Q: The target is an HTH arsR-type domain-containing protein: MSAIDTAKEIARIASTATLGKDVIDLLEKKVTLLTEQVTTLETQNTDLKQKVANLGQQLAGVPPKGELHPDAVRLLKLLFEHDEGLTVSETARALGISKGIAQYHYDVLLDAEMVGLRLITLMGDKLTLLLKPTGRAYLVEHGHI

The starting binder is an antibody Fv: VH: QVQLVQSGAEVKKPGSSVKVSCKASGGTSKTYFISWVRQAPGQGLEWMGWIVTSTGQTNYAQKFQGRVIITADESSNTAYMELNSLKSEDTAVYYCAKMRLRYDSPDSDHVTVTLDIWGQGTMVTVSS VL: DIVLTQTPLSLPVSLGDQASISCRSSQSLLDSNGNNKLHWYLQKPGQSPKLLIYKASNRESGVPDRFSGSGSGTDFTLKISRVEAEDLGVYFCSQFDSYGRFTFGAGTKLELK

The two are predicted to dock like this:
């Protein structure tokens, strides 16, 4: 039973009880607000799931088997030049792509063990990525550096 | 769902070393931030250090600098804490805990760090 | 290092009471973006600690709404509106500083009278 179905049942039960109009009006208002919140959250969840699926399809359909997406290669090359590591926002800005798309490529590179995570704590707690030996080897082997 | 499973209890003599393991299982992540926290009997929580399993980055509490070595085996998702030159005061339950890093907002690179999943604990007893 | 001072150290209650636990930090935990980086953990008897509240007032998933956190800067409070038996144990406040170090308060033991 959905949260909306449950809210409708509560409102129906309240209507059959001997309650004052003000109490019924308050309950209906709260049910409406909760219904709107649930609907908004469900819409946001569906949109995010669709965005993740679309990004996954874009990447799955482009590079040959065993090769990285061109933007993932650009990320590796950028990290090669930055031993200190870079944040997702810094790489997104440098490559002219959204932070969400940059994060997707980082997740792929993390899963491939080509990049690693570092926590920078001296200027606030920031999560950065840096190149691992496997990522450097990929760049060399495929002639990108 | 990620779970942290620690190695079994140990009884040690003063001056020896102990190495406690912490294996992360049940998740899909290739990297973890793992903290070590100990609790002496009837006492509070004392942070010892943490490691990032993908890069080997560590940070140690000043009290334990030079006595504790935290390592990780990325291929097995296992972190280790080695405490050297054991004293009776080191008798405690030793926990590993997964650090959770939440971006402070969708457009921020800054994170909030908490300990969201804890291992079951490993009792280390140091006695003559 | 940042020192967290909890009061009281022991809090005897009856089931159904409201409980209030204080944590005071030696330095402000309010960052430049308005986030209060103070967290609360519960360690039930015989169990590992569990995260309850992060960033002063945000409940971790699955934590009942009878738990609420408040405060800013150096003074923080955890409240339990109606104590249940499963709430008994030791409560710790904690922080993670800009040098990557965790510290904990000494703990507050919530126990039956």
């Amino acid at each position: 039973m959905s949260a909306i179905d449950t809210a409708k049942e509560i409102a129906r039960i309240a209507s059959t009880a001997t309650l004052g109009k003000d109490v019924i009006d308050l309950l209906e208002k709260k049910v409406t607000l909760l219904t709107e919140q649930v609907t908004t959250l469900e819409t946001q969840n569906t949109d995010l799931k669709q965005k993740v699926a679309n990004l996954g399809q874009q990447l799955a359909g482009v590079p040959p088997k065993g090769e990285l997406h061109p933007d993932a290669v650009r990320l590796l090359k950028l990290l090669f030049e930055h031993d200190e590591g870079l944040t997702v926002s810094e790489t997104a800005r440098a490559l002219g792509i959204s932070k969400g798309i940059a994060q997707y490529h980082y997740d792929v590179l993390l899963d491939a063990e080509m990049v690693g995570l570092r926590l920078i704590t001296l200027m606030g707690d920031k999560l950065t990525l840096l190149l691992k030996p496997t990522g450097r080897a990929y760049l060399v082997e495929h002639g990108h550096i | 769902q990620v779970q942290l499973v620690q190695s079994g209890a140990e009884v040690k003599k003063p001056g020896s070393s102990v190495k406690v393991s912490c294996k992360a299982s049940g998740g899909t992540s290739k990297t973890y931030f793992i903290s070590w926290v100990r609790q002496a009997p009837g006492q509070g929580l004392e942070w010892m250090g943490w490691i990032v399993t993908s890069t080997g980055q560590t940070n140690y509490a000043q009290k334990f600098q030079g006595r504790v070595i935290i390592t990780a085996d990325e291929s097995s998702n296992t972190a280790y804490m080695e405490l050297n030159s054991l004293k009776s005061e080191d008798t405690a339950v030793y926990y590993c805990a997964k650090m959770r890093l939440r971006y402070d907002s969708p457009d921020s690179d800054h994170v909030t760090v908490t300990l969201d999943i804890w291992g079951q604990g490993t009792m280390v007893t140091v006695s003559s | 290092d940042i020192v967290l001072t909890q009061t009281p150290l022991s809090l005897p209650v009856s089931l159904g009471d409201q409980a209030s636990i204080s944590c005071r930090s030696s330095q402000s935990l309010l960052d430049s973006n308005g986030n209060n980086k103070l967290h609360w953990y519960l360690q039930k008897p015989g169990q590992s600690p569990k995260l309850l509240i992060y960033k002063a007032s945000n409940r971790e998933s699955g934590v009942p709404d009878r738990f609420s956190g408040s405060g800013s800067g150096t003074d923080f409070t955890l409240k339990i509106s109606r104590v249940e038996a499963e709430d008994l144990g030791v409560y710790f406040c904690s922080q993670f500083d800009s040098y990557g170090r965790f510290t904990f308060g000494a703990g507050t033991k919530l126990e039956l009278k």

Where do they meet?

A: The site centers on target strand residues G116 to L119, K126 and L127, and the loop between them. CDR-H1 and CDR-H2 cover the leucines and hydrogen-bond to the strand's backbone. CDR-H3 reaches T87, S89 and K99, while CDR-L3 lies by the loop. Binder residues are marked VH or VL here, unmarked ones belong to the target, and numbering is sequential along each chain. All the structures and outcomes are a model's predictions, plausible but unconfirmed by measurement.

Q: What does VL S98Q + G100D do?

A: Predicted binding is weaker, so the starting sequence remains the working design. In CDR-L3, VL Q98 keeps only a faint contact with T121. VL D100 gains contact with L119 but puts a negative charge near D125, and VL Y99 loses L122. Repulsion between the aspartates is a plausible cost, though neither swap is seen alone.

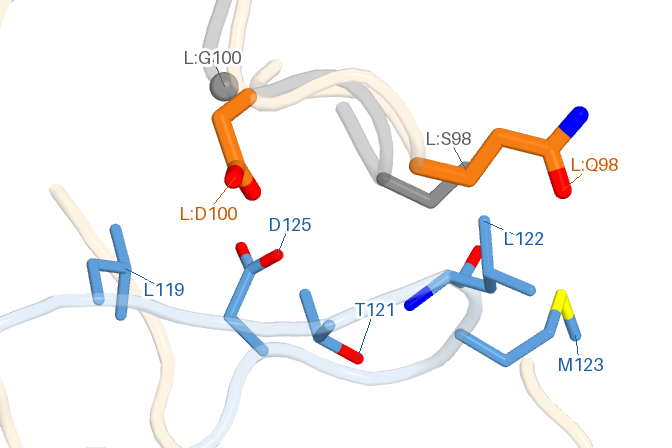
VL S98Q + G100D near L119, T121, L122 and D125, with old side chains gray, new ones orange and target residues blue. Throughout, dashed lines are the polar contacts of just the one model drawn; some don't hold up in repeat predictions, and the text doesn't count them.

Q: What about VH L101I + VL Y99G?

A: This design is favored by the calculation, and both swaps carry forward. In CDR-H3, VH L101 only grazes L119 and L127, whereas isoleucine rests against L127. VL G99 gives up the tyrosine's contact with L122 and just brushes T121. Isoleucine's branching may suit the leucine surface, but either swap could supply the gain.

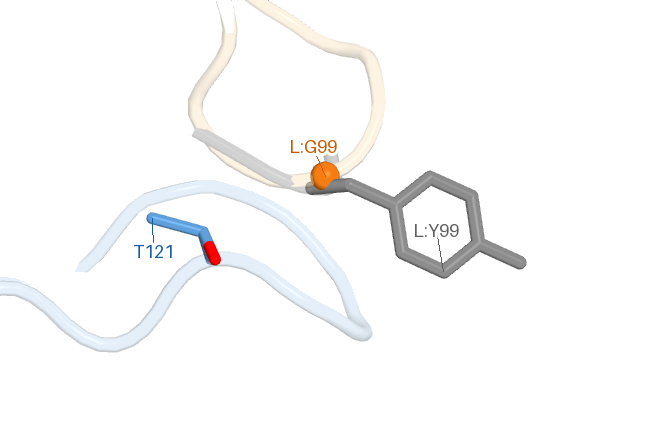
VL Y99G near T121, with the old binder laid onto the new pose.

Q: And VH T55F + D109L?

A: It is strongly disfavored by the calculation. In the working design, VH T55 of CDR-H2 lies against G116 and L117 and hydrogen-bonds to the L117 backbone. VH D109 of CDR-H3 hydrogen-bonds to T87 and S89 and forms a salt bridge with K99. Neither hydrophobic replacement can make those bonds, and the variant cannot be placed reliably, so its contacts are unknown.

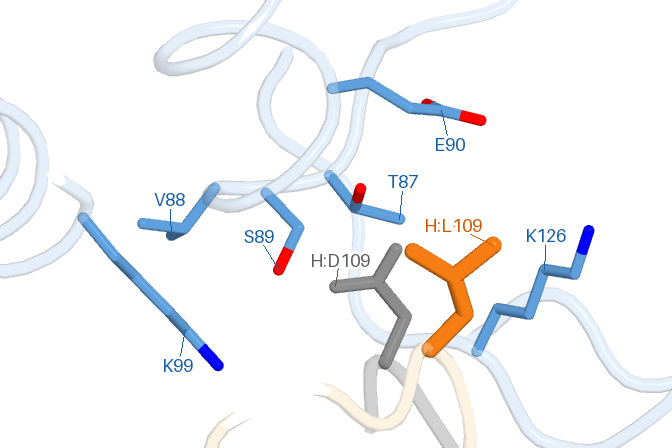
VH D109L among T87, S89, K99 and K126.

Q: How does VH D109T + VL D97W fare?

A: Predicted binding is weaker. Threonine is polar but uncharged, and it only skims the aspartate's site, losing the bonds to T87, S89 and K99. The VH S108 backbone also lets go of K99. VL position 97 in CDR-L3 grazes D125 either way, which makes the lost polar network the likelier cause.

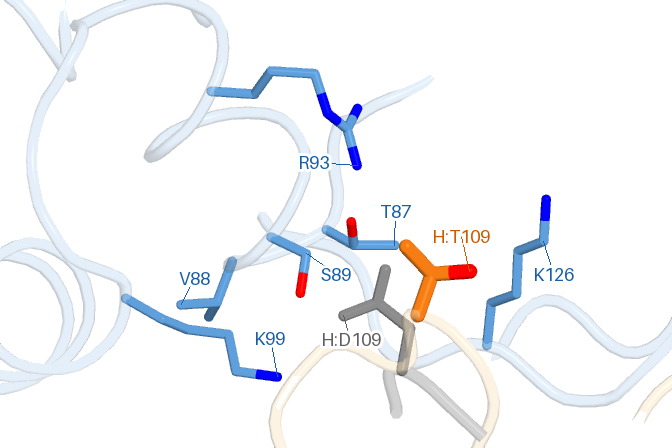
VH D109T with T87, S89, K99 and K126.

Q: What happens with VH F33I + V52F?

A: Predicted binding is much weaker. VH F33 in CDR-H1 covers L117 and L127, while isoleucine makes no lasting contact. In CDR-H2, VH F52 extends the valine's L117 contact to R118, L119 and L127, and VH K30 loses D111. A ring supplied from the neighboring loop apparently cannot stand in for the original.

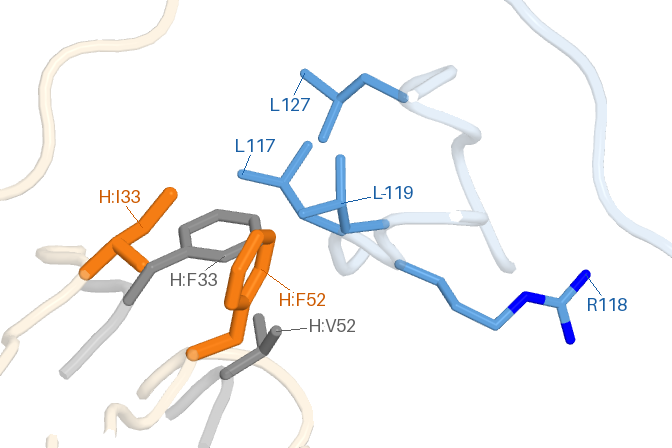
VH F33I + V52F beside L117, R118, L119 and L127.

Q: And VH S54V + D107T?

A: The calculation strongly disfavors it. In CDR-H2, VH V54 keeps the backbone bond to K132 and meets L110, but lacks the serine hydroxyl that bonds to the L117 backbone. VH K30 also loses D111 and its salt bridge with E113. The CDR-H3 swap merely trades a glancing contact with K99 for one with S89, so suspicion falls on the valine.

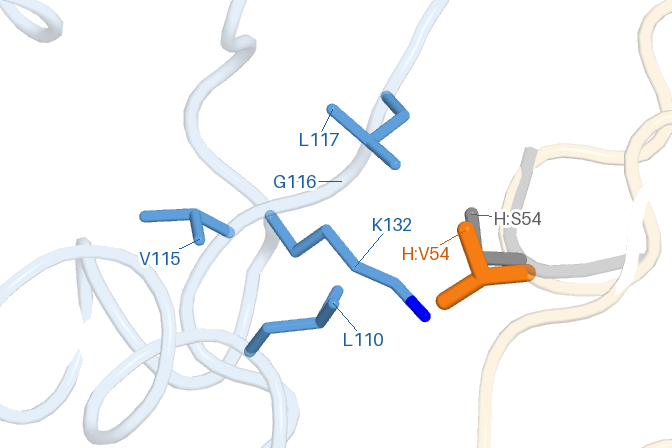
VH S54V near L110, L117 and K132, with the old binder laid onto the new pose.

Q: What about VH S54M + S108F?

A: Predicted binding is far weaker, and no trustworthy arrangement emerges. Methionine again removes the hydroxyl that bonds to L117. VH S108 in CDR-H3 holds K99 through its backbone, which phenylalanine could do in principle, though its bulk might disturb the loop.

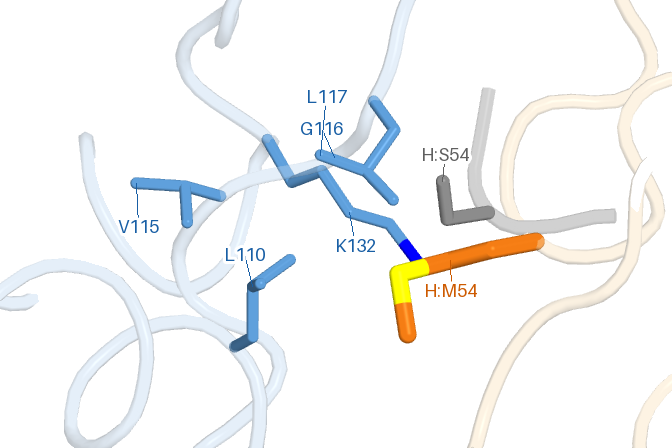
VH S54M beside L110, G116, L117 and K132.

Q: How does VH Y103W + D109V come out?

A: It is heavily disfavored by the calculation, with a placement too uncertain to read. VH Y103 in CDR-H3 lightly meets V88, Q103 and L127, and tryptophan would need more room. Valine cannot reproduce the aspartate's bonds to T87, S89 and K99, which probably matters.

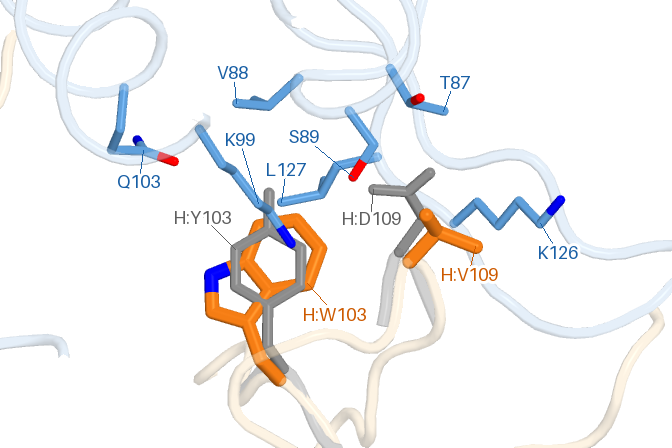
VH Y103W + D109V near T87, S89, K99 and Q103, with the variant laid onto the earlier design's pose.

Q: What does VH T55S + I101K do?

A: Predicted binding is weaker. VH S55 keeps the bond to the L117 backbone but, without threonine's methyl group, loses the close fit against G116 and L117. VH K101 still contacts L127, yet brings a charge to a hydrophobic surface. Either could be responsible.

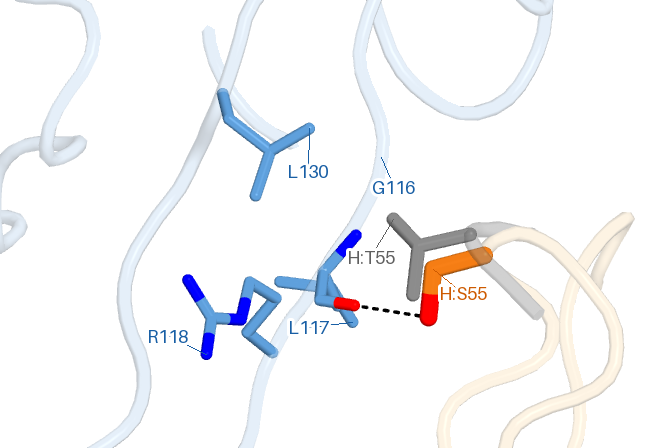
VH T55S with G116, L117, R118 and L130.

Q: And VH T28S + D109Y?

A: This design is strongly disfavored by the calculation and has no dependable modelled position. VH T28 in CDR-H1 has no steady contact to lose. The likelier problem is a large neutral ring replacing the compact carboxylate between T87, S89 and K99.

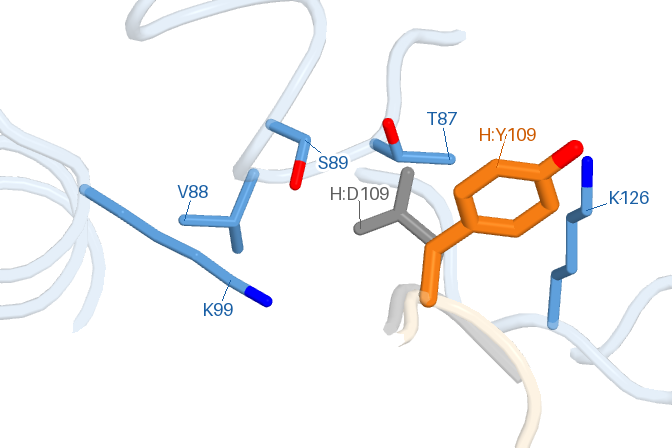
VH D109Y near T87, S89 and K99, with the variant laid onto the earlier design's pose.

Q: What about VH T55N + Y103H?

A: Predicted binding is much weaker, and the new contacts cannot be established. Asparagine can hydrogen-bond but lacks the branched shape that fits G116 and L117. Histidine alters a position with only light contacts, although its share of the loss is unknown.

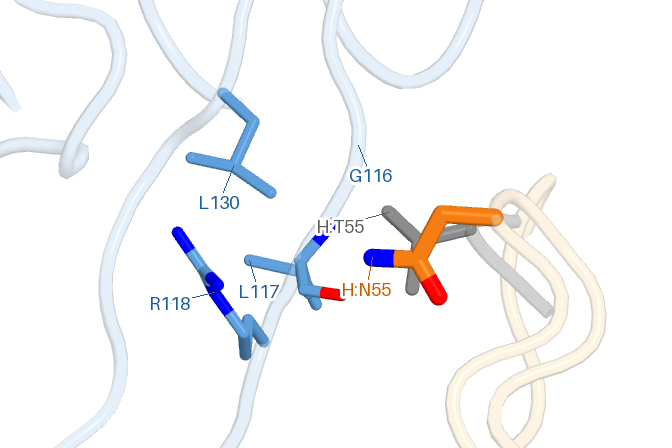
VH T55N near G116, L117 and R118, with the variant laid onto the earlier design's pose.

Q: How does VH K30R + V52A fare?

A: Predicted binding is stronger, and this becomes the working design. In CDR-H1, VH R30 keeps the salt bridge with E113 but drops the lysine's D111 contact. VH A52 largely withdraws from L117, as does VH T31, while VH T55 gains R118. The smaller alanine may let CDR-H2 settle along the strand, but the swaps are not separated.

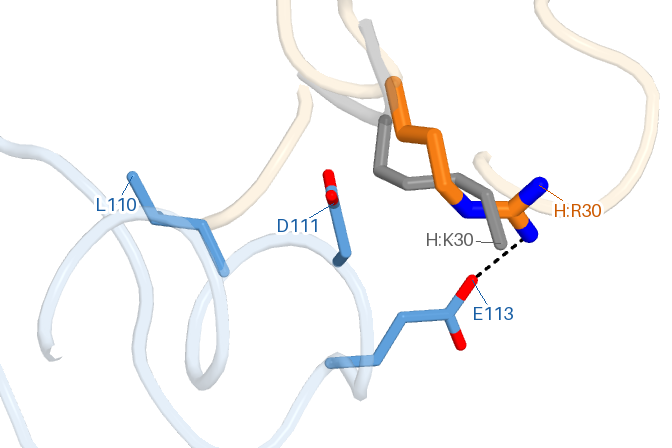
VH K30R beside L110, D111 and E113.

Q: What happens with VH A52V + H110D?

A: It is disfavored by the calculation. VH V52 and VH T31 both regain L117. In CDR-H3, VH D110 exchanges histidine's fit against G124 and K126 for a salt bridge with K126, and VH D109 loses its contact with that lysine. The new charge pair may not repay the lost fit, or valine may undo part of the previous gain.

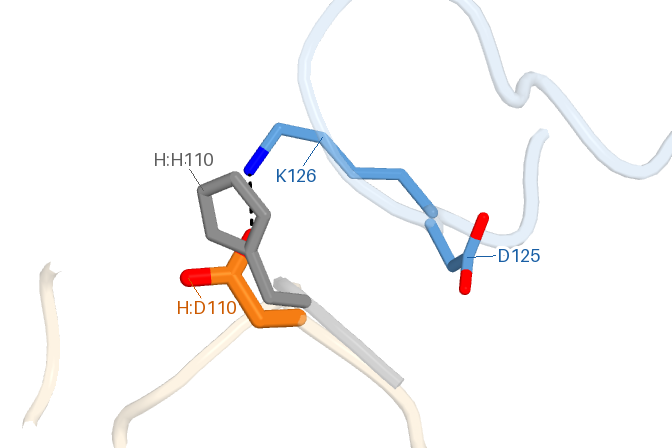
VH H110D near D125 and K126, with the old binder laid onto the new pose.

Q: And VH Y103R + VL F96Y?

A: Predicted binding is weaker. In CDR-L3, VL Y96 keeps D125 but loses L119, which VH I101 picks up. VH R103 still grazes V88 and Q103. Elsewhere, VH T55 loses R118, and both VH S108 and VH D109 lose their bonds to K99. An added positive charge might unsettle that lysine, though the tyrosine could contribute too.

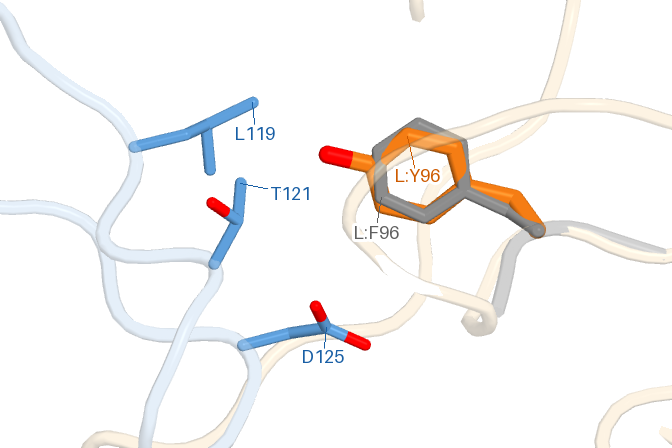
VL F96Y near L119, T121 and D125, with the old binder laid onto the new pose.

Q: What does VH T31V + VL R101Q do?

A: The calculation favors it, and both swaps join the working design. VH V31 in CDR-H1 loses threonine's faint contacts with L110 and L117, and VL position 101 in CDR-L3 has no stable contact before or after. However, VH Y32 now lies against L110 and L117, and VH D109 gains a bond to the S89 backbone. The benefit seems indirect, and the contacts do not show which swap produces it.

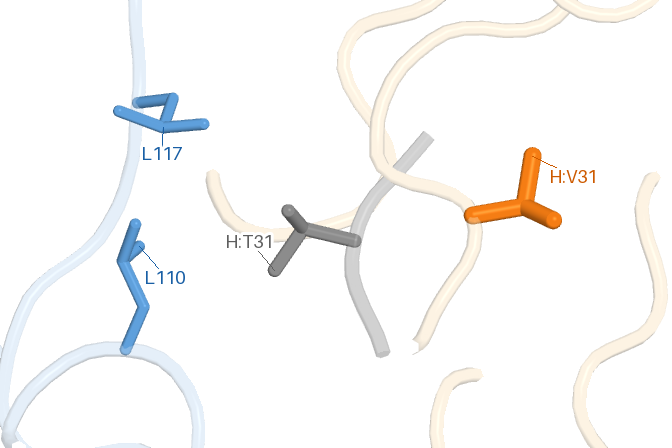
VH T31V with L110 and L117.

Q: What about VH P106D + VL S98T?

A: Predicted binding is about the same, so the working design stays. VH position 106 in CDR-H3 bonds to K99 through its backbone with either residue, which may explain the tolerance. VL T98 sheds only glancing contacts with the loop from T121 to D125.

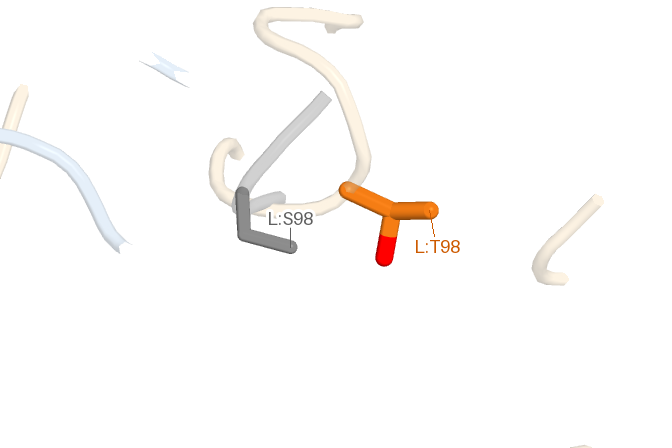
VL S98T, with the old binder laid onto the new pose and no target residue close enough to draw.

Q: And VH T55N + V111I?

A: It is strongly disfavored by the calculation. VH N55 keeps the bond to the L117 backbone but loses the snug fit against G116, L117 and R118. In CDR-H3, VH I111 retains valine's backbone bond and contact with D125 and adds K126 and L127, while VL G99 gains a backbone bond with T121. The other designs that replace VH T55 suggest its loss is costly, though crowding by isoleucine remains possible.

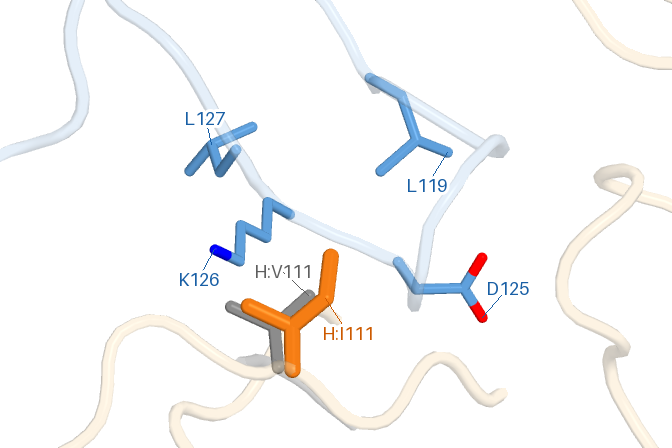
VH V111I beside L119, D125, K126 and L127.

Q: Which design is best overall?

A: The one carrying VH K30R + T31V + V52A + L101I and VL Y99G + R101Q. Its predicted binding is much stronger than the start's, and its interface is modelled with confidence.

Its sequences are: VH: QVQLVQSGAEVKKPGSSVKVSCKASGGTSRVYFISWVRQAPGQGLEWMGWIATSTGQTNYAQKFQGRVIITADESSNTAYMELNSLKSEDTAVYYCAKMRIRYDSPDSDHVTVTLDIWGQGTMVTVSS VL: DIVLTQTPLSLPVSLGDQASISCRSSQSLLDSNGNNKLHWYLQKPGQSPKLLIYKASNRESGVPDRFSGSGSGTDFTLKISRVEAEDLGVYFCSQFDSGGQFTFGAGTKLELK

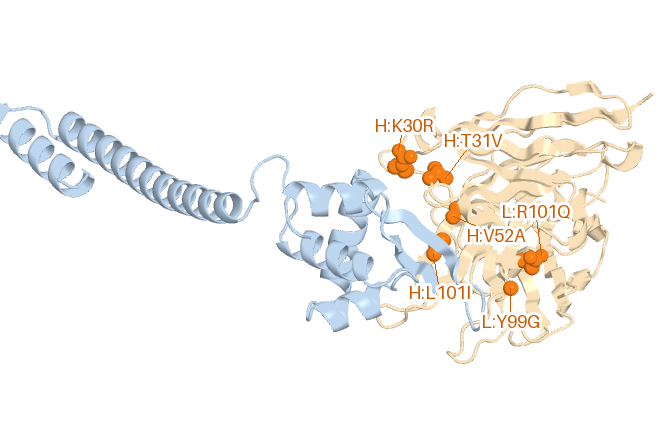
The whole final complex, with the target pale blue, the binder pale orange and side chains that differ from the start as orange spheres.

Q: What does this target want from a binder?

A: The predictions favor hydrophobic cover for L110, L117, L119 and L127, provided by the rings of VH Y32, VH F33 and VH W50 and by aliphatic VH I101. Along the strand, they favor small hydroxyl residues that bond to the L117 backbone: serine at VH 54 and threonine, with its methyl group, at VH 55. VH Q57 adds a bond to the L119 backbone.

In CDR-H3, they favor aspartate at VH 109 for T87 and S89, with nearby backbone groups holding K99. VH H110 fits against G124 and K126, and VH V111 pairs with the D125 backbone. Salt bridges from VH R30 to E113 and from framework VH E74 to K132 complete the site.

Because the swaps come in pairs, advice on single positions is inferred. Still, the predictions argue against replacing VH S54, VH T55 or VH D109, removing the VH F33 ring, placing an acid beside D125, or putting a charge on the leucines. Extra contact is no guarantee either, since the favored design has alanine at VH 52 and glycine at VL 99, both touching less than the residues they replace.